# Minibinder variants against a Bacteroidota GNAT family acetyltransferase

Target sequence: MKFRHQKQLTAAERSEIRLLWNREYPAKLNYASLADFDRYLDALPGQSHILMIDEVGRIRGWYFDFKRDGERWFAIIIDSALQEKGLGTQMLDLAKTNASELNGWVADHENDHKSNGEPYRSPLAFYLKNGFQQLPAIRLELDKLSAVKIRWRNE

Starting binder sequence: MSAREQGRRLLSRLADEVFDYPGPPAVSYREYQELVAALAEIVRAVPPERHEEEARAYLRRWLAEFRARQ

Predicted structure:
């Protein structure tokens, strides 16, 4: 696996990442069109990306962050077919090199399903293991998303 | 049920129709709380049969202003 840092995504990269998003996230969060996915990304100020790329040049993981209201927010998607030891941790370690704080919304439940019918597993334990704190009083509650805030800070 | 909880439920029902980005990194907690509070005021101010119409109009205006700041 290669990890590539970049500030912008090409059209081809956005197209490939939308497919990764639609496979790995809950189906109710899917972007049916590239135009809608582009509109989502275009709304995120100050973007930074890390692409995890396999030997044949396919994007198998994606980290991104952006800045809003003085806070840096992030998310990670990794191809679930890759049950690799420490790939998510490696991506987080790379991201932490360039940040003093990372904030995220994560599902703390397993009530949602991916497009293939499998449950979307909560990533909360992974983030806690990687030095994040859960902020249980801070929740986002929408029909498409029930999530709790997590935060990591460089000490 | 309180006006704030009714506002939250309106937001929950209407957000994906209007915003097109319910994903975790797109909405800050401050923005979420602002929207809930604004919809709670609509609940207090108008009859129930107009809540969705008025809420939808507010959310579309909010989104247009949000995009203009980008």
């Amino acid at each position: 696996m290669k990890f590539r840092h970049q500030k912008q995504l090409t059209a081809a990269e956005r197209s490939e990442i939308r497919l990764l998003w639609n496979r790995e996230y809950p189906a109710k969060l899917n972007y049916a069109s590239l135009a809608d996915f582009d509109r989502y990304l275009d709304a995120l100020p100050g973007q930074s990306h890390i692409l995890m790329i396999d030997e044949v040049g396919r994007i198998r993981g994606w980290y991104f962050d952006f800045k809003r209201d003085g806070e840096r927010w992030f998310a990670i998607i990794i191809d679930s077919a890759l049950q690799e030891k420490g790939l998510g941790t490696q991506m987080l370690d790379l991201a932490k090199t360039n940040a003093s704080e990372l904030n995220g919304w994560v599902a703390d439940h397993e009530n949602d399903h991916k497009s293939n019918g499998e449950p979307y597993r909560s990533p909360l334990a992974f983030y806690l293991k990687n030095g994040f704190q859960q902020l249980p009083a801070i929740r986002l509650e929408l029909d498409k998303l029930s999530a709790v805030k997590i935060r990591w800070r460089n000490e | 049920m309180s006006a704030r909880e009714q506002g939250r439920r309106l937001l929950s029902r209407l957000a994906d129709e209007v915003f097109d980005y319910p994903g975790p990194p797109a909405v800050s907690y401050r923005e979420y709380q602002e929207l809930v509070a604004a919809l709670a005021e609509i609940v207090r101010a108008v009859p129930p049969e107009r809540h969705e119409e008025e809420a939808r109009a507010y959310l579309r205006r909010w989104l247009a202003e949000f995009r203009a700041r980008q």

All structures and binding changes here are computed predictions, not measurements.

## Helices 2 and 3 and the binder loop

Step 1 puts R30→N into the starting binder, the first template, and is predicted to impair binding. This helix 2 position loses a long, positively charged side chain, but neither design can be placed reliably on the target, so no contact explains the drop. R30 stays.

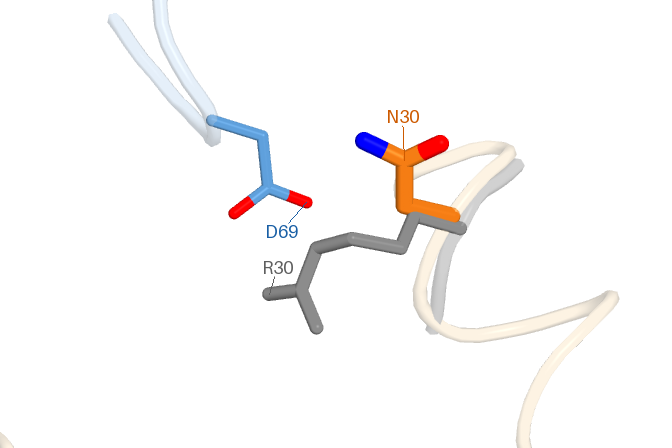
R30→N near target D69, with the old side chain in gray, the new one in orange and target residues in blue. Throughout, dashed lines are the polar contacts of just the one model drawn; a bond that most other predictions lack is treated as absent in the text.

Step 2, P24→M: predicted binding holds about steady against the template. A flexible side chain replaces a rigid ring in the loop, and how the binder sits remains uncertain. The mutation is not kept.

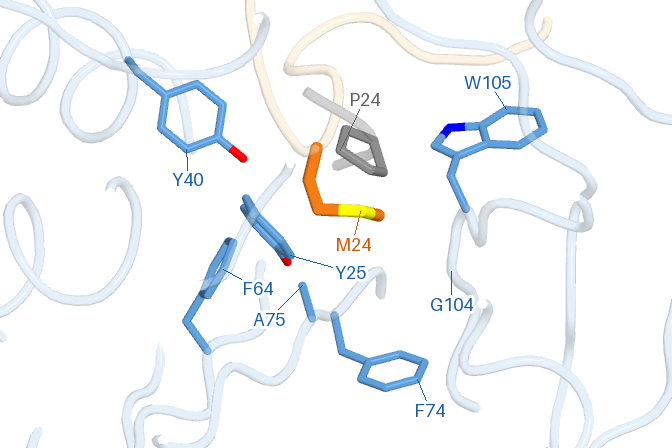
P24→M among target residues including Y25, Y40, F64 and W105.

In step 3, one would expect R67→D to bind more weakly than the template. The mutation reverses a charge on helix 3, but without a dependable structure of either complex, the cause is unclear. R67 stays.

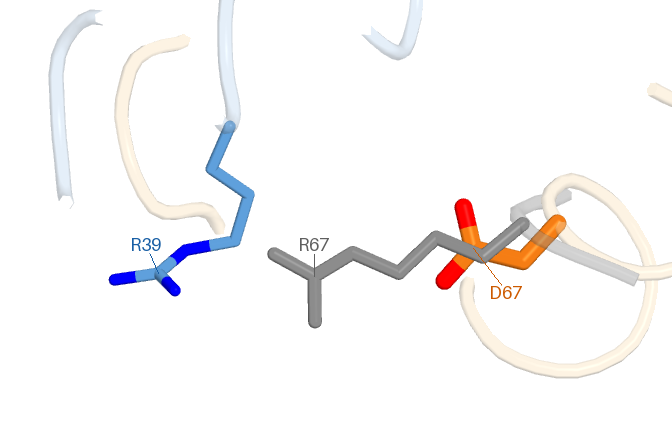
R67→D with target R39.

Step 4 swaps in D20→S and leaves predicted binding about the same. In the loop, the serine grazes target Y31 and R39, though the template offers no reliable contacts for comparison. D20 stays.

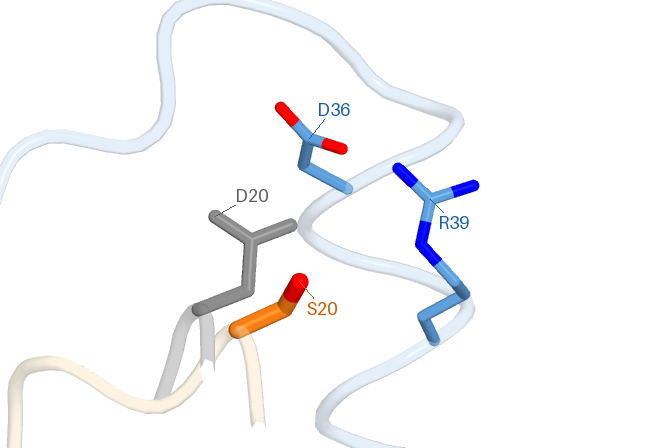
D20→S with target D36 and R39.

Step 5, V27→F: predicted binding improves over the template. The binder now takes a defined position, with this loop residue lightly touching target R68 and L140. A larger hydrophobic side chain may help it settle against the target's strands, although such slim contacts explain little. This variant becomes the template.

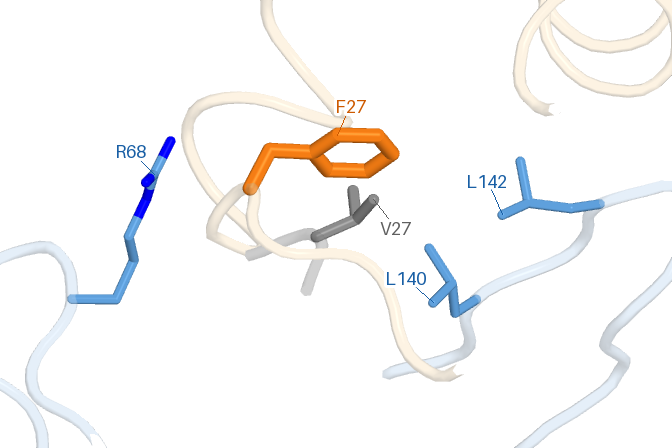
V27→F with target R68, L140 and L142.

## Helix 1 and the loop, facing target L142 and R68

In step 6, S12→A + F66→W is expected to bind far more tightly than the template. On helix 1, A12 keeps the serine's packing against target L142 and its backbone-to-backbone hydrogen bond with D143, while giving up the hydroxyl's bonds to D143. On helix 3, F66 rests against target R68, whereas W66 finds no lasting contact.

Elsewhere, the backbone of binder Y21 gains a hydrogen bond to target K144, and binder P22 and P24 settle against target D36 and Y31, respectively. Binder D20 loses its salt bridge to target R39. Alanine favors helices and may suit the nonpolar L142, but neither mutation can be credited alone. Both enter the template.

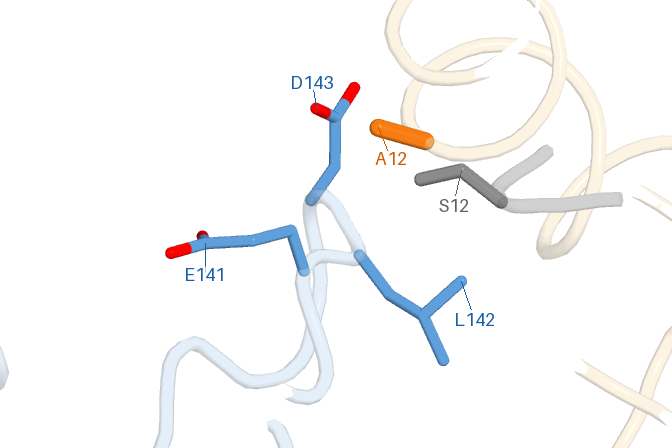
S12→A with target E141, L142 and D143.

Step 7 introduces L11→F + A26→K, which severely impairs predicted binding. In the template, L11 on helix 1 brushes target L142, and A26 in the loop brushes target R68. The variant has no reliable placement. Lysine may be repelled by R68, or phenylalanine may crowd the helix. Both are dropped.

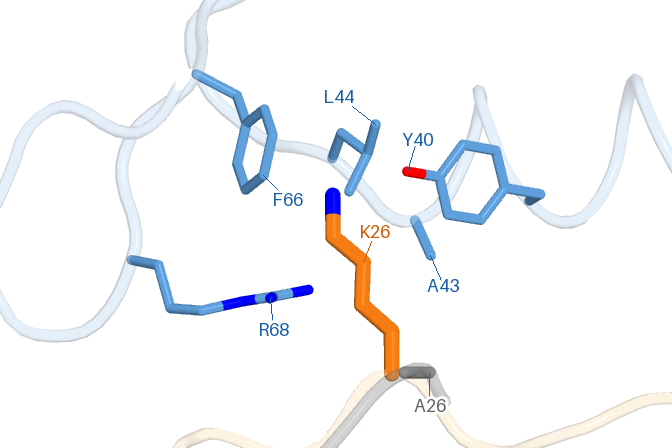
A26→K, with the variant laid onto the template's pose, near target Y40, F66 and R68.

Step 8, A26→P: modelled binding improves over the template. Like alanine, proline only skims target R68, but binder P25 gains packing against target L145, and binder Y32 against target L142. Proline restricts the backbone, so it plausibly holds the loop in a shape that presents these residues to the leucines. P26 joins the template.

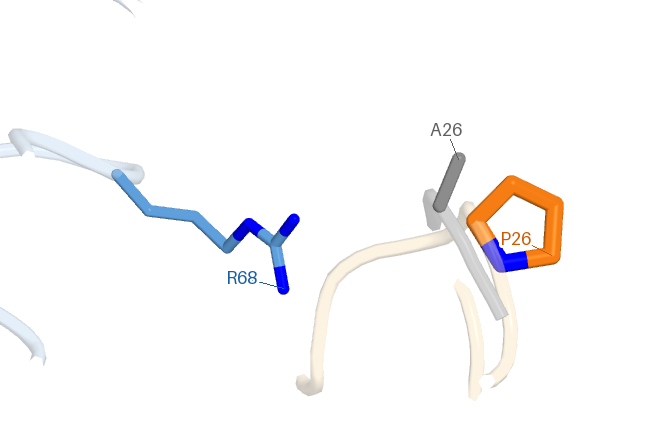
A26→P with target R68.

In step 9, one would expect L11→R + A12→E to bind far more weakly than the template. Both original helix 1 residues touch target L142, and A12 shares a backbone hydrogen bond with target D143. The variant cannot be positioned with confidence. Charges probably fit poorly beside that leucine, especially an acid so near target E141 and D143, though the two effects are not separated. Neither is kept.

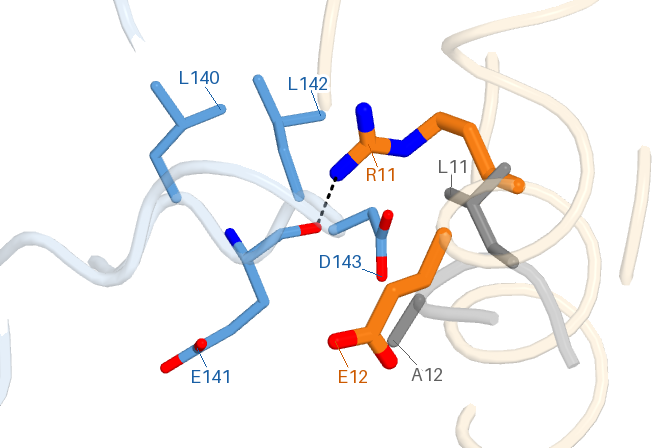
L11→R + A12→E with target L140, E141, L142 and D143.

## The loop beside target K144

Step 10 swaps in G23→D and sharply weakens predicted binding. The glycine backbone hydrogen-bonds to target K144, whereas aspartate instead presses against target L29 and K144. Binder Y21 also loses its backbone bond to K144, and binder P24 and P25 lose their packing against target Y31 and L145. A salt bridge appears between binder D16 and target K144, but the added side chain seems to unseat the loop. G23 stays.

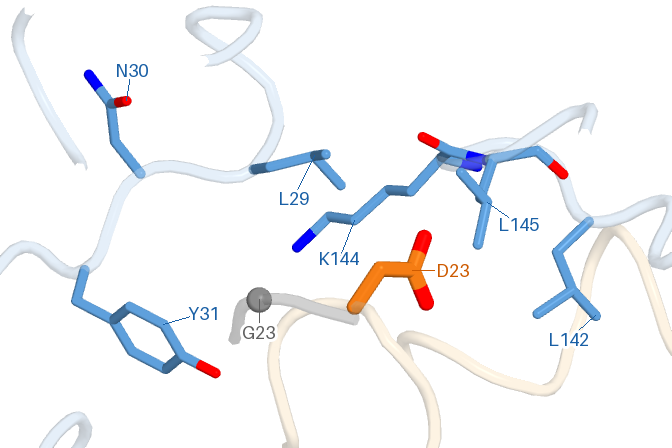
G23→D among target residues including L29, Y31, K144 and L145.

Step 11, Y21→W + G23→M: predicted binding deteriorates against the template. Methionine lies against target L29, L142 and K144 and makes a backbone hydrogen bond to target Y31. However, both mutated positions lose their backbone bonds to K144, and the new tryptophan has no persistent contact.

Binder P24 and P25 lose the same packing as in step 10, and the D16 salt bridge returns. Binder S28 trades its hydrogen bond to target D69 for simple packing. Either mutation could be shifting the loop, and both are dropped.

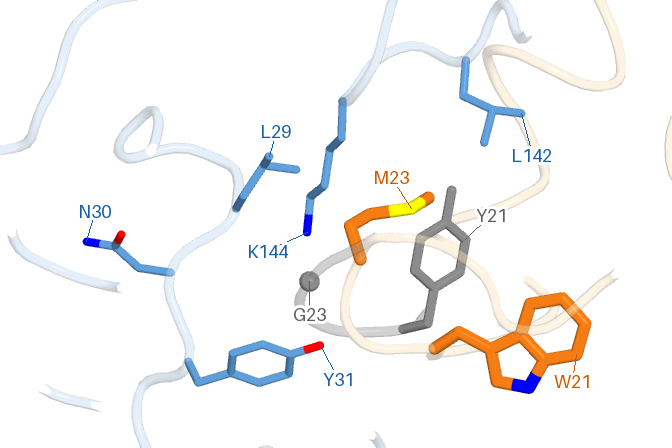
Y21→W + G23→M with target L29, N30, Y31, L142 and K144.

In step 12, G23→E is expected to bind far more weakly than the template. Glutamate meets target L29 and L145, and its backbone bonds to target Y31 in place of K144. Binder Y21 loses its bond to K144, while binder P22 and P24 come away from target D36 and W21.

The D16 salt bridge forms again, and binder P25 and S28 gain packing against target L140 and D69, without making up the loss. Every variant with a side chain at position 23 rearranges the loop's contacts, which suggests that glycine's small size or backbone freedom matters. G23 stays.

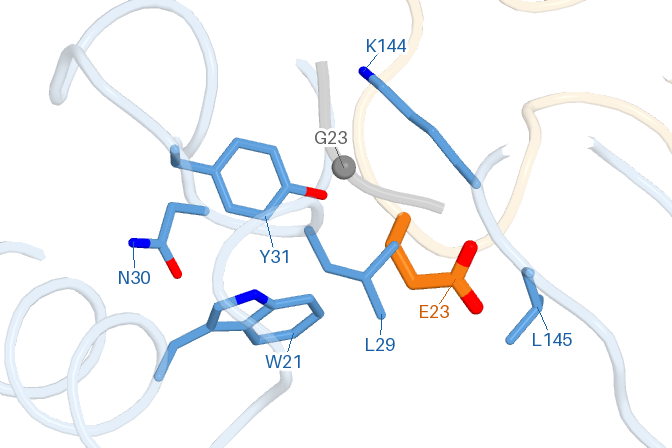
G23→E among target residues including W21, L29, Y31 and L145.

## Along the target segment from L140 to K144

Step 13 introduces R8→K + Y32→W, which greatly impairs modelled binding. In the template, R8 on helix 1 lies against target E141. Y32 on helix 2 covers target L140 and L142 and hydrogen-bonds to the E141 backbone. The variant has no dependable binding position. Tryptophan is bulkier and lacks tyrosine's hydroxyl, which may spoil that fit, but the shorter lysine could also contribute. Neither is kept.

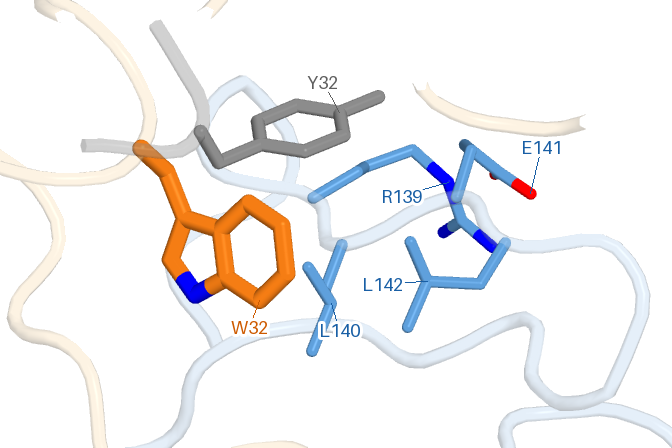
Y32→W with target R139, L140, E141 and L142.

Step 14, Y21→F + V36→I: predicted binding stays roughly level with the template. Phenylalanine keeps the backbone bond to target K144 but not the packing against it, and binder Y32 loses its packing against target L142. Position 36 on helix 2 makes no regular contact with either side chain. The Y21 hydroxyl appears dispensable, at least in this pairing. The template is unchanged.

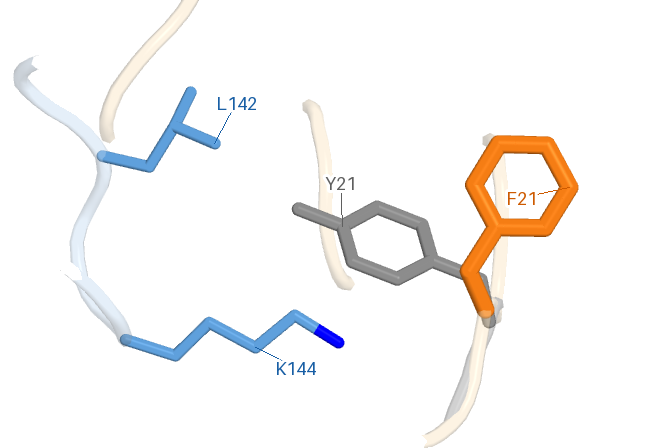
Y21→F with target L142 and K144.

In step 15, one would expect A12→L + D16→E to bind far more weakly than the template. On helix 1, A12 sits against target L142 and D143, and D16 against target K144. With both enlarged, the binder's placement becomes uncertain. As in step 9, position 12 may lack room where the two backbones meet, although neither step tests this alone. Both mutations are dropped.

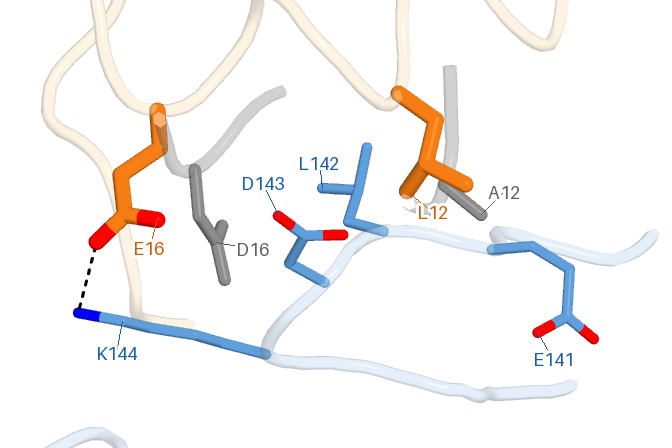
A12→L + D16→E with target E141, L142, D143 and K144.

## Around the target's aromatic residues

Step 16 swaps in P24→Y and leaves predicted binding essentially unaltered. The loop proline nestles against target W21, Y31 and Y40. Tyrosine keeps W21 and Y40, reaches target L29 and L145, and exchanges the Y31 packing for a backbone hydrogen bond. Its wider reach may offset the loss of proline's rigidity. P24 stays.

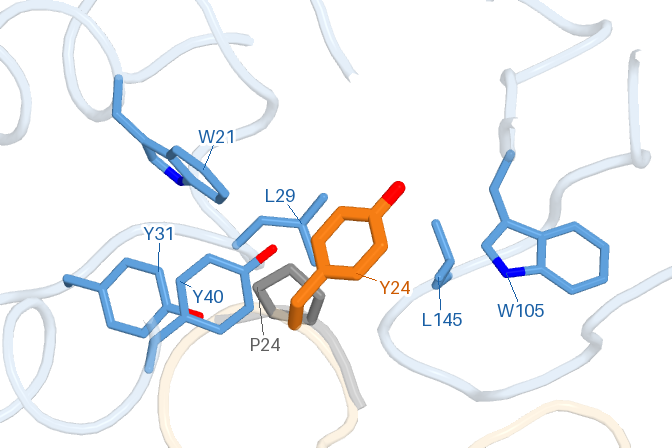
P24→Y among target residues including W21, L29, Y31, Y40 and L145.

Step 17, Y21→L + P22→G: computed binding deteriorates against the template. Leucine loses the tyrosine's packing and backbone bond with target K144. Where P22 rests against target Y31 and D36, glycine only grazes target L29, N30, Y31 and K144. Binder P25 moves from target L145 to L140, binder Y32 leaves target L142, and the D16 salt bridge reappears. A looser loop is a plausible cause, though either mutation may be responsible. Neither is kept.

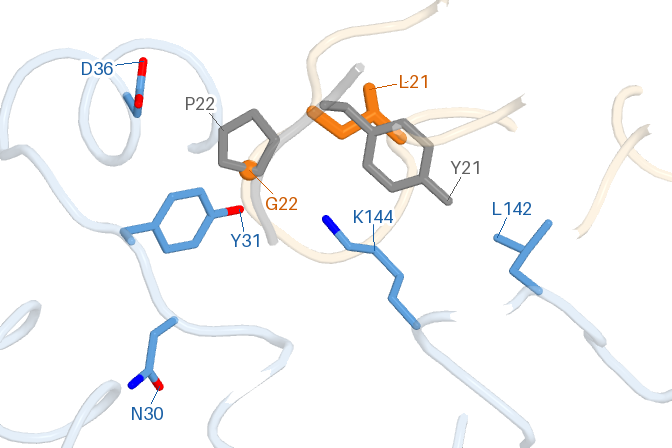
Y21→L + P22→G with target N30, Y31, D36, L142 and K144.

In step 18, Y29→L is expected to bind more weakly than the template. Both side chains reach from helix 2 to target W105 and I138, so the contact partners do not explain the drop. A flat aromatic ring may cover that surface better than a branched chain. Y29 stays.

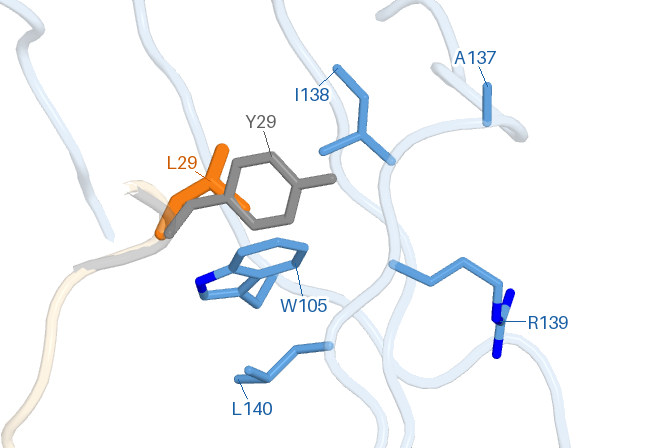
Y29→L among target residues including W105, A137 and I138.

## The whole interface

The best design is the template from step 8, carrying S12→A + A26→P + V27→F + F66→W. It has a confidently modelled interface and is predicted to bind far better than the start.

Final binder sequence: MSAREQGRRLLARLADEVFDYPGPPPFSYREYQELVAALAEIVRAVPPERHEEEARAYLRRWLAEWRARQ

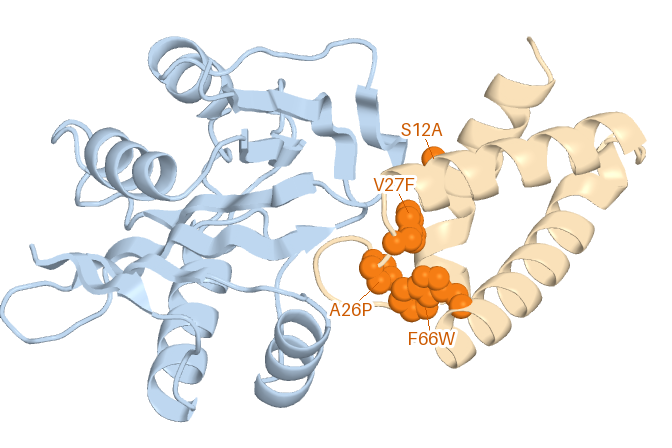
The final complex, with the target in pale blue, the binder in pale orange and side chains that differ from the start as orange spheres.

The predictions favor a binder that surrounds target L142 with nonpolar surface and hydrogen-bonds to its neighbors. On the binder, that means a small residue such as alanine at 12, phenylalanine at 27 and tyrosine at 32, all of which contact L142 in the final model. Binder R8 and D16 flank this patch at target E141 and K144. An aromatic ring is preferred to leucine at 29, against target W105 and I138. Target D69 takes a hydrogen bond from binder S28 and a salt bridge from R30, which may be why arginine outranks asparagine there.

In the binder loop, the predictions favor tyrosine or phenylalanine at 21 and glycine at 23, with both backbones bonding to target K144. Prolines at 22 and 25 supply packing, proline at 26 probably sets the shape, and either proline or tyrosine at 24 suits the target's aromatic cluster.

They argue against a side chain at 23, especially an acidic one. Less certainly, because these mutations come in pairs, they also disfavor added bulk or charge at 11 and 12, lysine at 26, glycine at 22, tryptophan at 32, and leucine or tryptophan at 21. Gaining a salt bridge to target K144 does not compensate for disturbing the loop in any of these models.